The target is the dynein regulation protein LC7 from Nitrososphaerota, or possibly one domain of it.

Target sequence: MSEARNYQSICDQIHKLDPKIRFAGIINERGRLIEGGMKSGLTTFSSAKDDEMLFMELVLRVKMRQDFDTQLGKVKFAMALRDKVLEMSFPIDKHVLFVVSESDVDFGVIPKKIIQIIS

Starting binder sequence: MSEREIIENGKELLEKLREMGEEIVNNPNREEAQKLLLEVVSRGLEATAALWDIVDKTKDPKIKEEADKLADEFFDLVEASLKGFLKVHFYKRR

In silico complex, binder last:
Amino acid sequence: MSEARNYQSICDQIHKLDPKIRFAGIINERGRLIEGGMKSGLTTFSSAKDDEMLFMELVLRVKMRQDFDTQLGKVKFAMALRDKVLEMSFPIDKHVLFVVSESDVDFGVIPKKIIQIIS
Amino acid sequence: MSEREIIENGKELLEKLREMGEEIVNNPNREEAQKLLLEVVSRGLEATAALWDIVDKTKDPKIKEEADKLADEFFDLVEASLKGFLKVHFYKRR
Repeated sequence: MSEARNYQSICDQIHKLDPKIRFAGIINERGRLIEGGMKSGLTTFSSAKDDEMLFMELVLRVKMRQDFDTQLGKVKFAMALRDKVLEMSFPIDKHVLFVVSESDVDFGVIPKKIIQIIS
Repeated sequence: MSEREIIENGKELLEKLREMGEEIVNNPNREEAQKLLLEVVSRGLEATAALWDIVDKTKDPKIKEEADKLADEFFDLVEASLKGFLKVHFYKRR
């Protein structure tokens, strides 16, 4: 019970961190979205097919980074700053918490707050 | 193409991609292995996505189970091929 996570609550808290956050969702080991998603009332920049490919690629990148956990310690997060968005990924249990914001969010602050929420 | 045809074609493709995955780790030529890797990743992820579409939409529980299992096998093969390529052709010191 104390180790069980409420993924819906986590995603809800992340959406409340900053109005520029567009997406907060839990992606399982196979690249499937199992909780959360787009901020209410928004549409994605990408198609549903492109999202599936994006999530599979994302999970594979996380798995590859974790190959060095013994040497470097566990990954806390990774991010990609794009022209339109900031993509952030956070290992959580066997899953990945994926968070997307507008590109001008404070990327020095927001990832640290998210880490505190999921700790 | 019917859901059954997609699944049966997927099984044949999986075996072909598994053979390519073996060549990736056995081929000493990095450039040739990289070309094979790109094909395994591209075709493997496309197959995974197509099978997840069947899993989400089908009304036949047997087809759902078969598509789900096959999608997992494609995804696992892509992961193994990526890691195998890196291990053989880059991570000599691991």

No experimental measurements are used; all structures and binding effects are computational predictions.

The first variant changes binder aspartate 76 to glutamate, leucine 86 to phenylalanine and tyrosine 91 to glutamate. Asp76 forms a salt bridge with target Arg30, Leu86 grazes target Met64, and Tyr91 rests on target Phe68. This binder is predicted to bind about as strongly as the starting one, which remains the working design. Phe86 packs against Met64 while both glutamates lack steady contacts, so gains and losses may cancel.

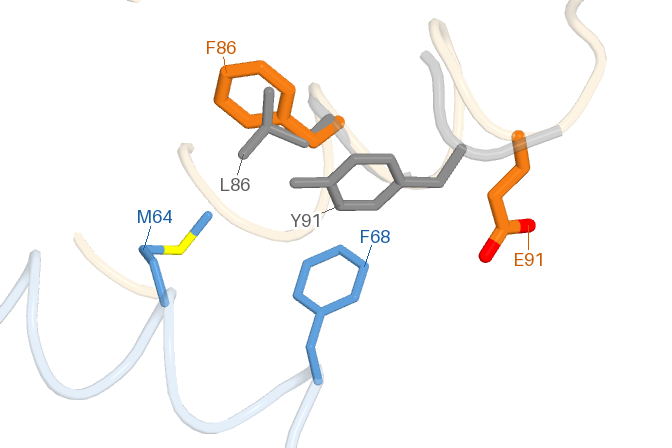
Leucine 86 to phenylalanine and tyrosine 91 to glutamate near target Met64 and Phe68, with old side chains gray, new ones orange and target residues blue. Only one of the repeated predictions is pictured each time, with dashes for its possible hydrogen bonds; only those that persist from model to model count as bonds in the text.

The next variant changes alanine 49 to serine, lysine 83 to glutamate and leucine 86 to phenylalanine. Ala49 brushes target Glu52, Met53 and Met56, Lys83 contacts target Lys63 and pairs with Asp67, and Leu86 grazes Met64. With these edits, the complex is expected to be about as stable as before. Glu83 and Phe86 make no lasting contact. Possibly in compensation, Ser49 hydrogen-bonds to target Lys49 and Glu52, and binder Asp53 pairs with that lysine.

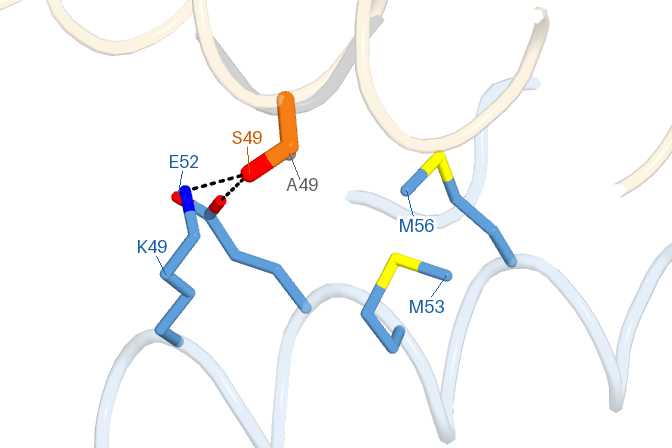
Alanine 49 to serine, with target Lys49, Glu52, Met53 and Met56.

Lysine 83 to arginine, alone, replaces the partner of target Asp67. The predicted effect is neutral. Arg83 keeps the salt bridge and leans on target Met64 instead of Lys63, suggesting that either positive side chain serves.

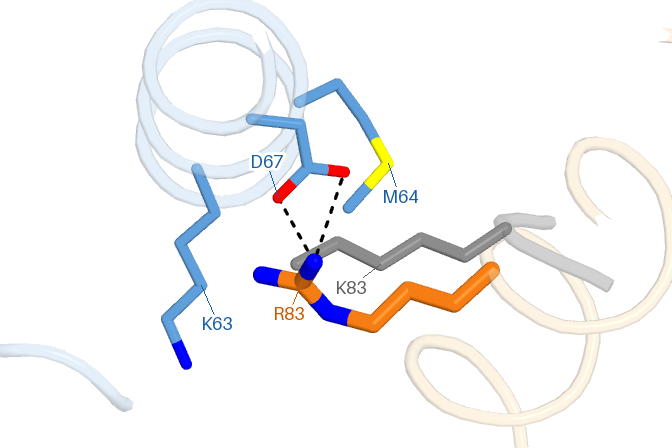
Lysine 83 to arginine, with target Lys63, Met64 and Asp67.

Glutamate 31 to alanine alters a binder residue with no steady target contact. Predicted binding is about as strong as the working design's, although the model cannot place this variant reliably on the target.

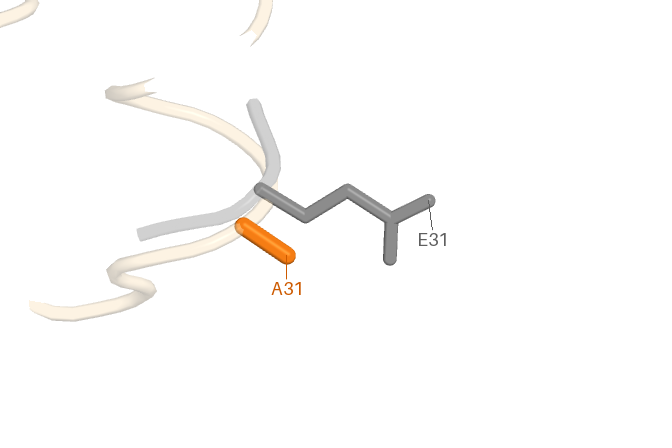
Glutamate 31 to alanine, with no target residue near enough to draw.

Leucine 45 to isoleucine, leucine 82 to methionine and tyrosine 91 to leucine are tested together. Leu45 lies against target Met53, Met56 and Leu60, Leu82 against Leu60 and Met64, and Tyr91 against Phe68. The complex is predicted to be roughly as stable as before. All three positions stay hydrophobic, but the binding geometry is too uncertain to assign contacts.

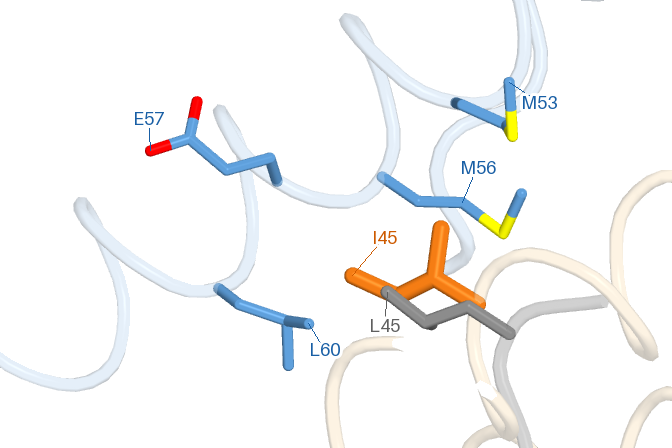
Leucine 45 to isoleucine, with target Met53, Met56, Glu57 and Leu60.

Valine 41 to lysine changes a residue in the binder's second helix that makes no consistent target contact. The edit is predicted to be strongly stabilizing, and the variant becomes the working design. Lys41 forms a salt bridge with target Glu57, probably because its long, positive side chain reaches an acidic group that valine cannot engage.

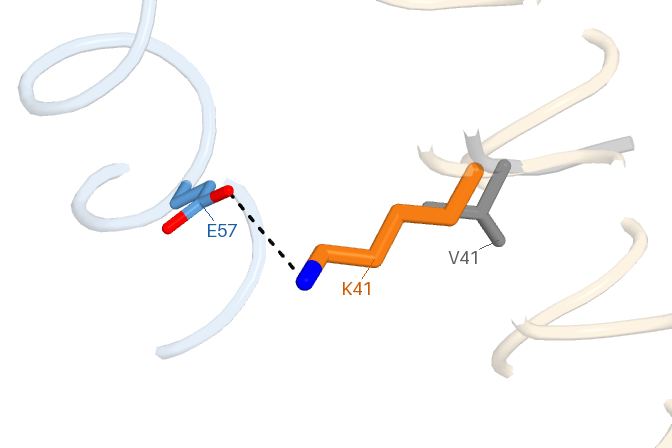
Valine 41 to lysine, with target Glu57.

Serine 42 to glutamine is combined with tryptophan 52 to histidine. Ser42 has no steady contact, while Trp52 lies against target Arg30, Arg32 and Met56. This binder is predicted to bind more strongly, and both edits are carried forward. His52 keeps the Arg32 contact and hydrogen-bonds to target Glu52, while Gln42 only skims Met53. Binder Glu46 and Lys83 also settle against target Met53 and Met64, respectively. A smaller, polar ring may suit this charged site, but neither edit is isolated.

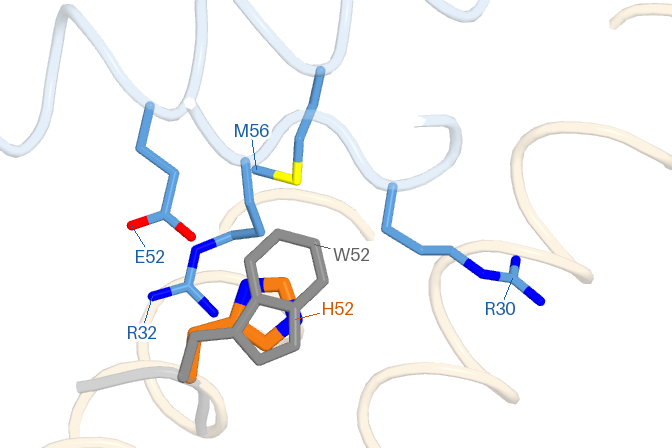
Tryptophan 52 to histidine, with target Arg30, Arg32, Glu52 and Met56.

The following variant changes glutamate 46 to aspartate, histidine 52 to phenylalanine and lysine 83 to tyrosine. The original residues contact target Met53, Arg32 and Glu52, and Met64 and Asp67, respectively. The modelled complex is far less stable. Asp46 gains a salt bridge to target Lys49, but Phe52 cannot hydrogen-bond to Glu52, and Tyr83 reduces the Asp67 salt bridge to a hydrogen bond. Binder Leu82, Leu86 and Tyr91 each lose a hydrophobic contact, which plausibly adds to the cost.

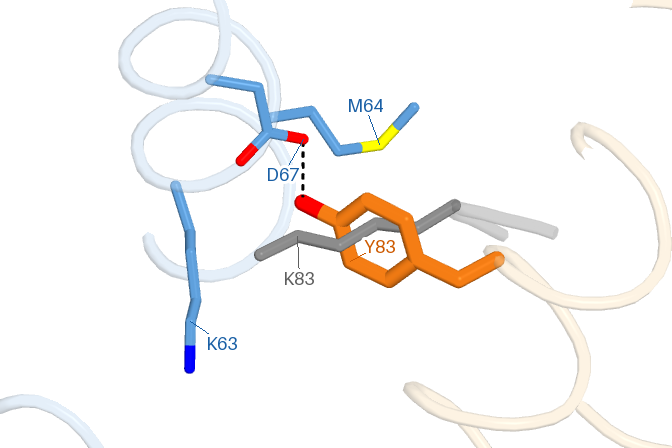
Lysine 83 to tyrosine, with target Lys63, Met64 and Asp67.

Alanine 49 to lysine is tested with aspartate 72 to asparagine and valine 78 to leucine. Ala49 lightly touches target Glu52 and Met56, Asp72 pairs with Arg30, and Val78 grazes Leu60. The set is predicted to be strongly destabilizing. Leu78 packs against Leu60, but Asn72 touches Arg30 without a salt bridge, and binder His52 loses its hydrogen bond. The new lysine also lies against the target's own Lys49, where like charges may repel.

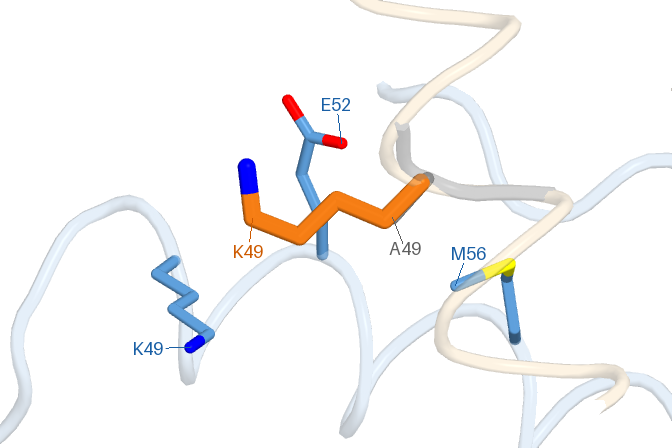
Alanine 49 to lysine, with target Lys49, Glu52 and Met56.

Alanine 49 to lysine recurs with leucine 45 to tyrosine and tyrosine 91 to phenylalanine. Ala49 sits near target Glu52 and Met56, Leu45 covers Met53, Met56 and Leu60, and Tyr91 meets Phe68. Binding is predicted to be weaker than in the working design. Tyr45 keeps its predecessor's contacts and adds a hydrogen bond to target Glu57, and Phe91 stays on Phe68. The new lysine again meets target Lys49, making repulsion a candidate cause, though the bulk of Tyr45 could contribute.

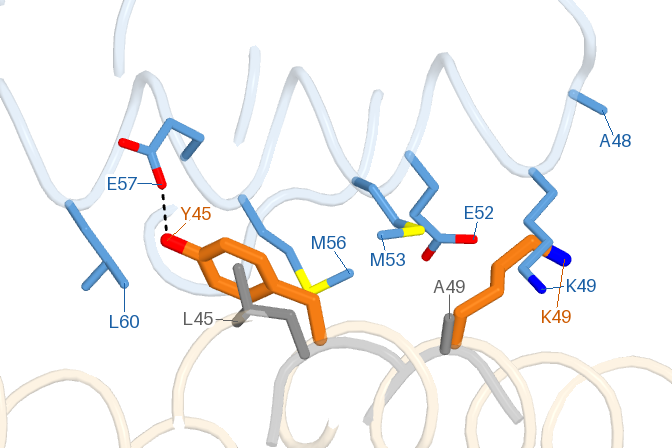
Leucine 45 to tyrosine and alanine 49 to lysine, with target Lys49, Glu52, Met53, Met56, Glu57 and Leu60.

Another variant changes histidine 52 to glutamate, phenylalanine 75 to arginine and aspartate 76 to tryptophan. His52 contacts target Arg32 and Glu52, Phe75 spans Arg30, Met56 and Leu60, and Asp76 pairs with Arg30. The complex is expected to be much less stable, and no dependable binding geometry emerges. Possible causes include an acid facing target Glu52 and a positive charge on a hydrophobic patch beside Arg30.

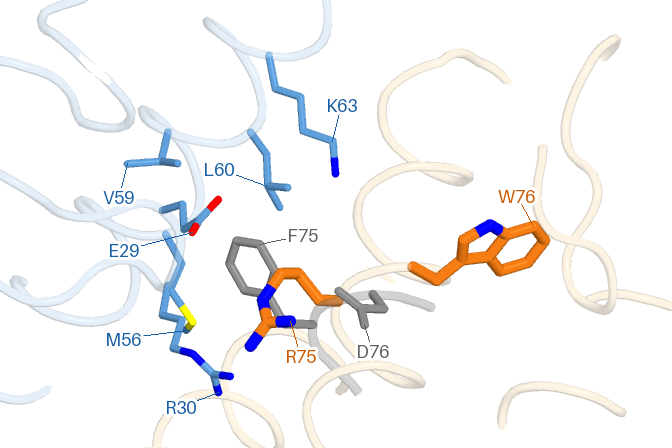
Phenylalanine 75 to arginine and aspartate 76 to tryptophan, with target Glu29, Arg30, Met56, Val59, Leu60 and Lys63.

Leucine 45 to phenylalanine and aspartate 76 to proline replace residues that contact target Met53, Met56 and Leu60, and target Arg30, respectively. The pair is predicted to be destabilizing. Phe45 touches Glu57 in place of Leu60, and both binder salt bridges to Arg30, from positions 72 and 76, disappear. Proline lacks a backbone amide hydrogen and may distort the third helix.

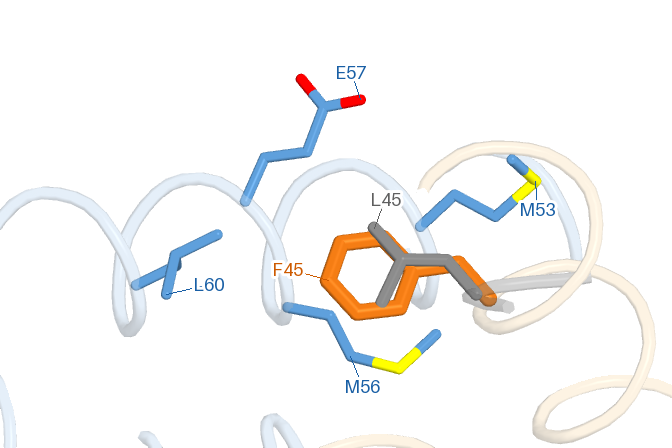
Leucine 45 to phenylalanine, with target Met53, Met56, Glu57 and Leu60.

Threonine 48 to valine alters a residue resting on target Met56. This binder is predicted to bind about as strongly as the working design, which is retained. The similarly shaped Val48 keeps that contact, suggesting that the hydroxyl is dispensable.

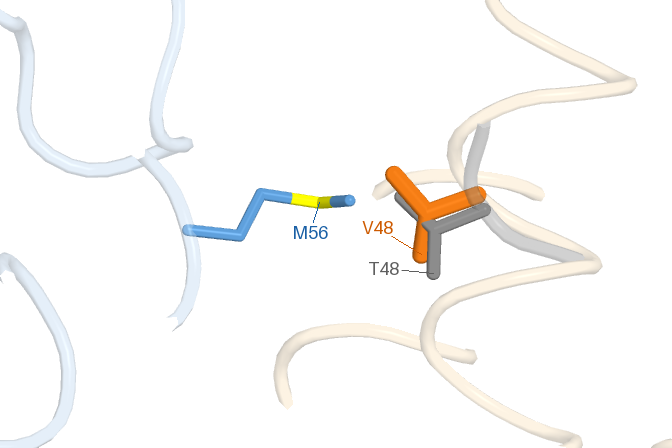
Threonine 48 to valine, with target Met56.

Phenylalanine 75 to tyrosine adds a hydroxyl to the ring that spans target Arg30, Met56 and Leu60. With this edit, the complex is predicted to be less stable. Tyr75 keeps those contacts and hydrogen-bonds to the backbone of target Glu29. That bond may not repay the cost of removing the hydroxyl from water.

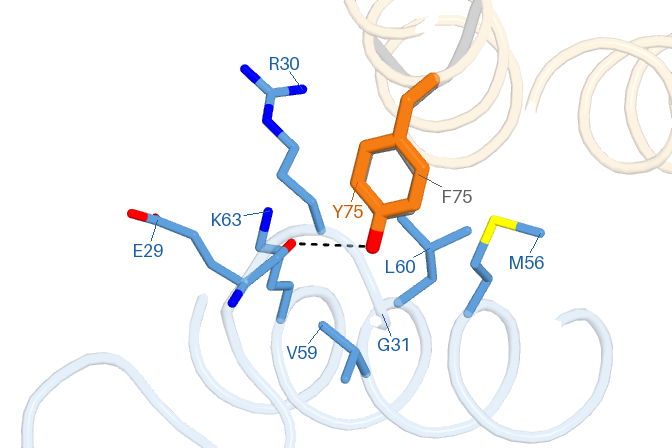
Phenylalanine 75 to tyrosine, with target Glu29, Arg30, Met56, Val59, Leu60 and Lys63.

Aspartate 72 to glutamate and phenylalanine 75 to asparagine alter a salt bridge to target Arg30 and the adjacent ring on Met56 and Leu60. The predicted effect is strongly destabilizing, and the binder's placement is uncertain. Since Glu72 preserves the charge, loss of the hydrophobic ring is the likelier cause, though it is not isolated here.

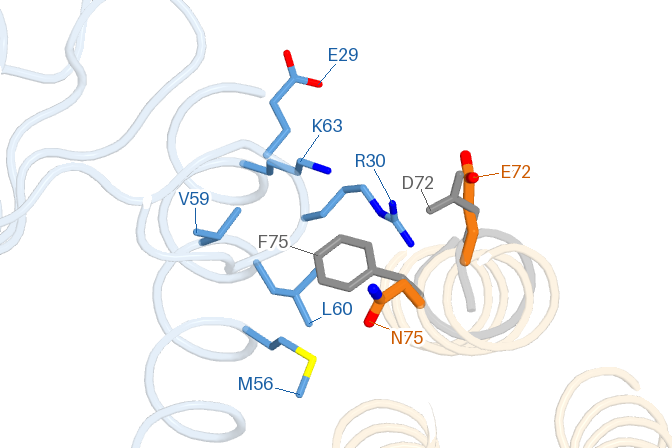
Aspartate 72 to glutamate and phenylalanine 75 to asparagine, with target Glu29, Arg30, Met56, Val59, Leu60 and Lys63.

Alanine 49 to histidine is combined with aspartate 72 to tyrosine and lysine 83 to histidine. Ala49 skims target Glu52 and Met56, while Asp72 and Lys83 pair with Arg30 and Asp67. Predicted binding strength is about unchanged, and the edits are not kept. His49 and His83 hydrogen-bond to target Glu52 and Asp67, and Tyr72 lies against Arg30. Binder Asp68 takes over from Asp76 in pairing with Arg30, which may help offset the lost salt bridges.

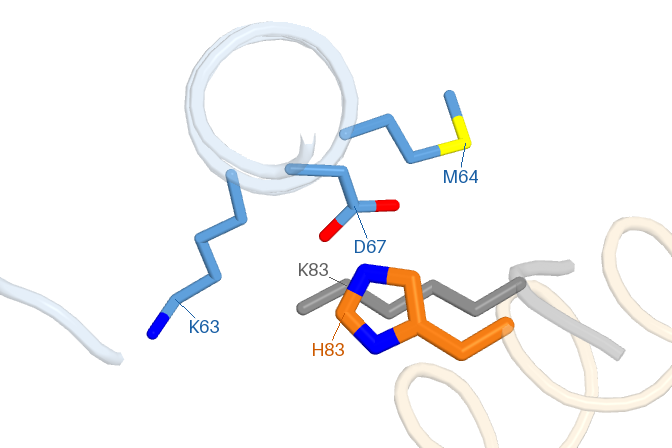
Lysine 83 to histidine, with target Lys63, Met64 and Asp67.

Leucine 82 to methionine, lysine 83 to arginine and lysine 87 to glutamine are made together. Leu82 contacts target Leu60 and Met64, Lys83 contacts Met64 and Asp67, and Lys87 has no steady partner. The complex is predicted to be more stable, and this variant becomes the working design. Met82 and Arg83 keep essentially the same partners and Gln87 gains none, so the contacts do not explain the improvement. Arg83 alone was predicted to be neutral in the starting design.

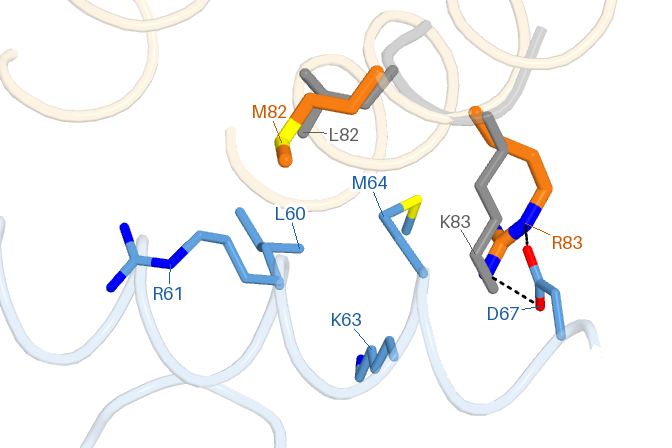
Leucine 82 to methionine and lysine 83 to arginine, with target Leu60, Arg61, Lys63, Met64 and Asp67.

Threonine 48 to tryptophan enlarges a side chain that touches target Met56. The edit is predicted to be strongly destabilizing. Trp48 reaches target Gly31, Arg32 and Glu52 as well, but binder His52 shifts its hydrogen bond from Glu52 to Arg32. The large ring probably crowds a site that accommodates threonine or valine.

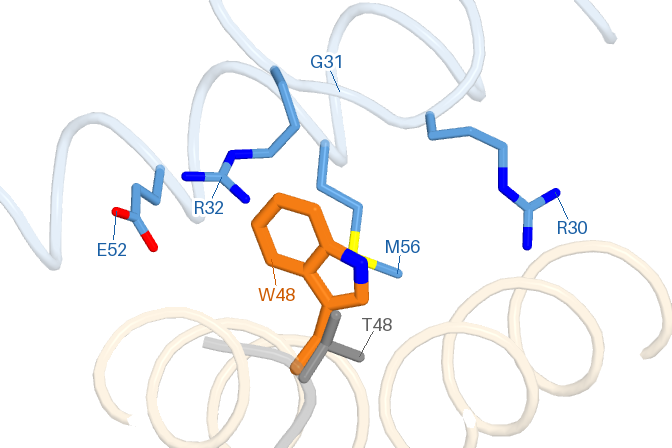
Threonine 48 to tryptophan, with target Arg30, Gly31, Arg32, Glu52 and Met56.

The best design overall carries Lys41, Gln42, His52, Met82, Arg83 and Gln87. It is predicted to bind far more strongly than the starting binder, with a confidently modelled interface.

Final binder sequence: MSEREIIENGKELLEKLREMGEEIVNNPNREEAQKLLLEVKQRGLEATAALHDIVDKTKDPKIKEEADKLADEFFDLVEASMRGFLQVHFYKRR

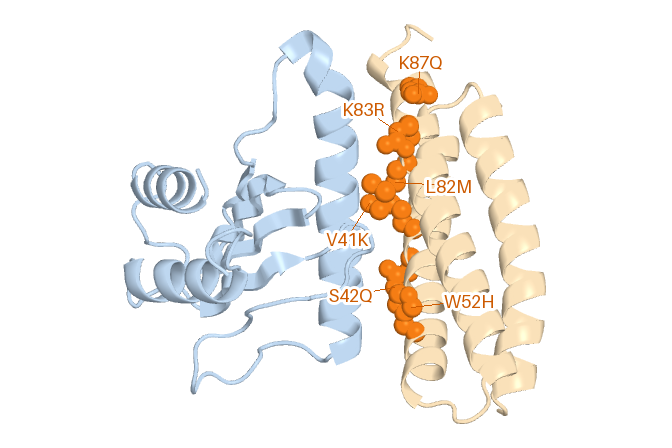
The final complex, with the target pale blue, the binder pale orange and side chains that differ from the start as orange spheres.

The predictions favor a binder that covers the target's helical strip of Met53, Met56, Leu60, Met64 and Phe68 with largely nonpolar side chains. Leu45, Phe75, Met82, Leu86 and Tyr91 provide this cover, with a small threonine or valine at position 48. Around the strip, they favor complementary charges. Lysine at binder position 41, facing target Glu57, gives the clearest single gain. Binder Asp72 and Asp76 pair with target Arg30, Asp56 with Arg32, Glu79 with Lys63 and Arg83 with Asp67, although some of these pairs can be lost when other contacts form. Histidine at position 52 appears to suit target Arg32 and Glu52.

The predictions disfavor tryptophan at binder position 48 and even an added hydroxyl on Phe75. On weaker evidence from combined edits, they also disfavor charged or small polar residues at 75, lysine at 49, aromatic rings at 45, proline at 76, and phenylalanine or glutamate at 52.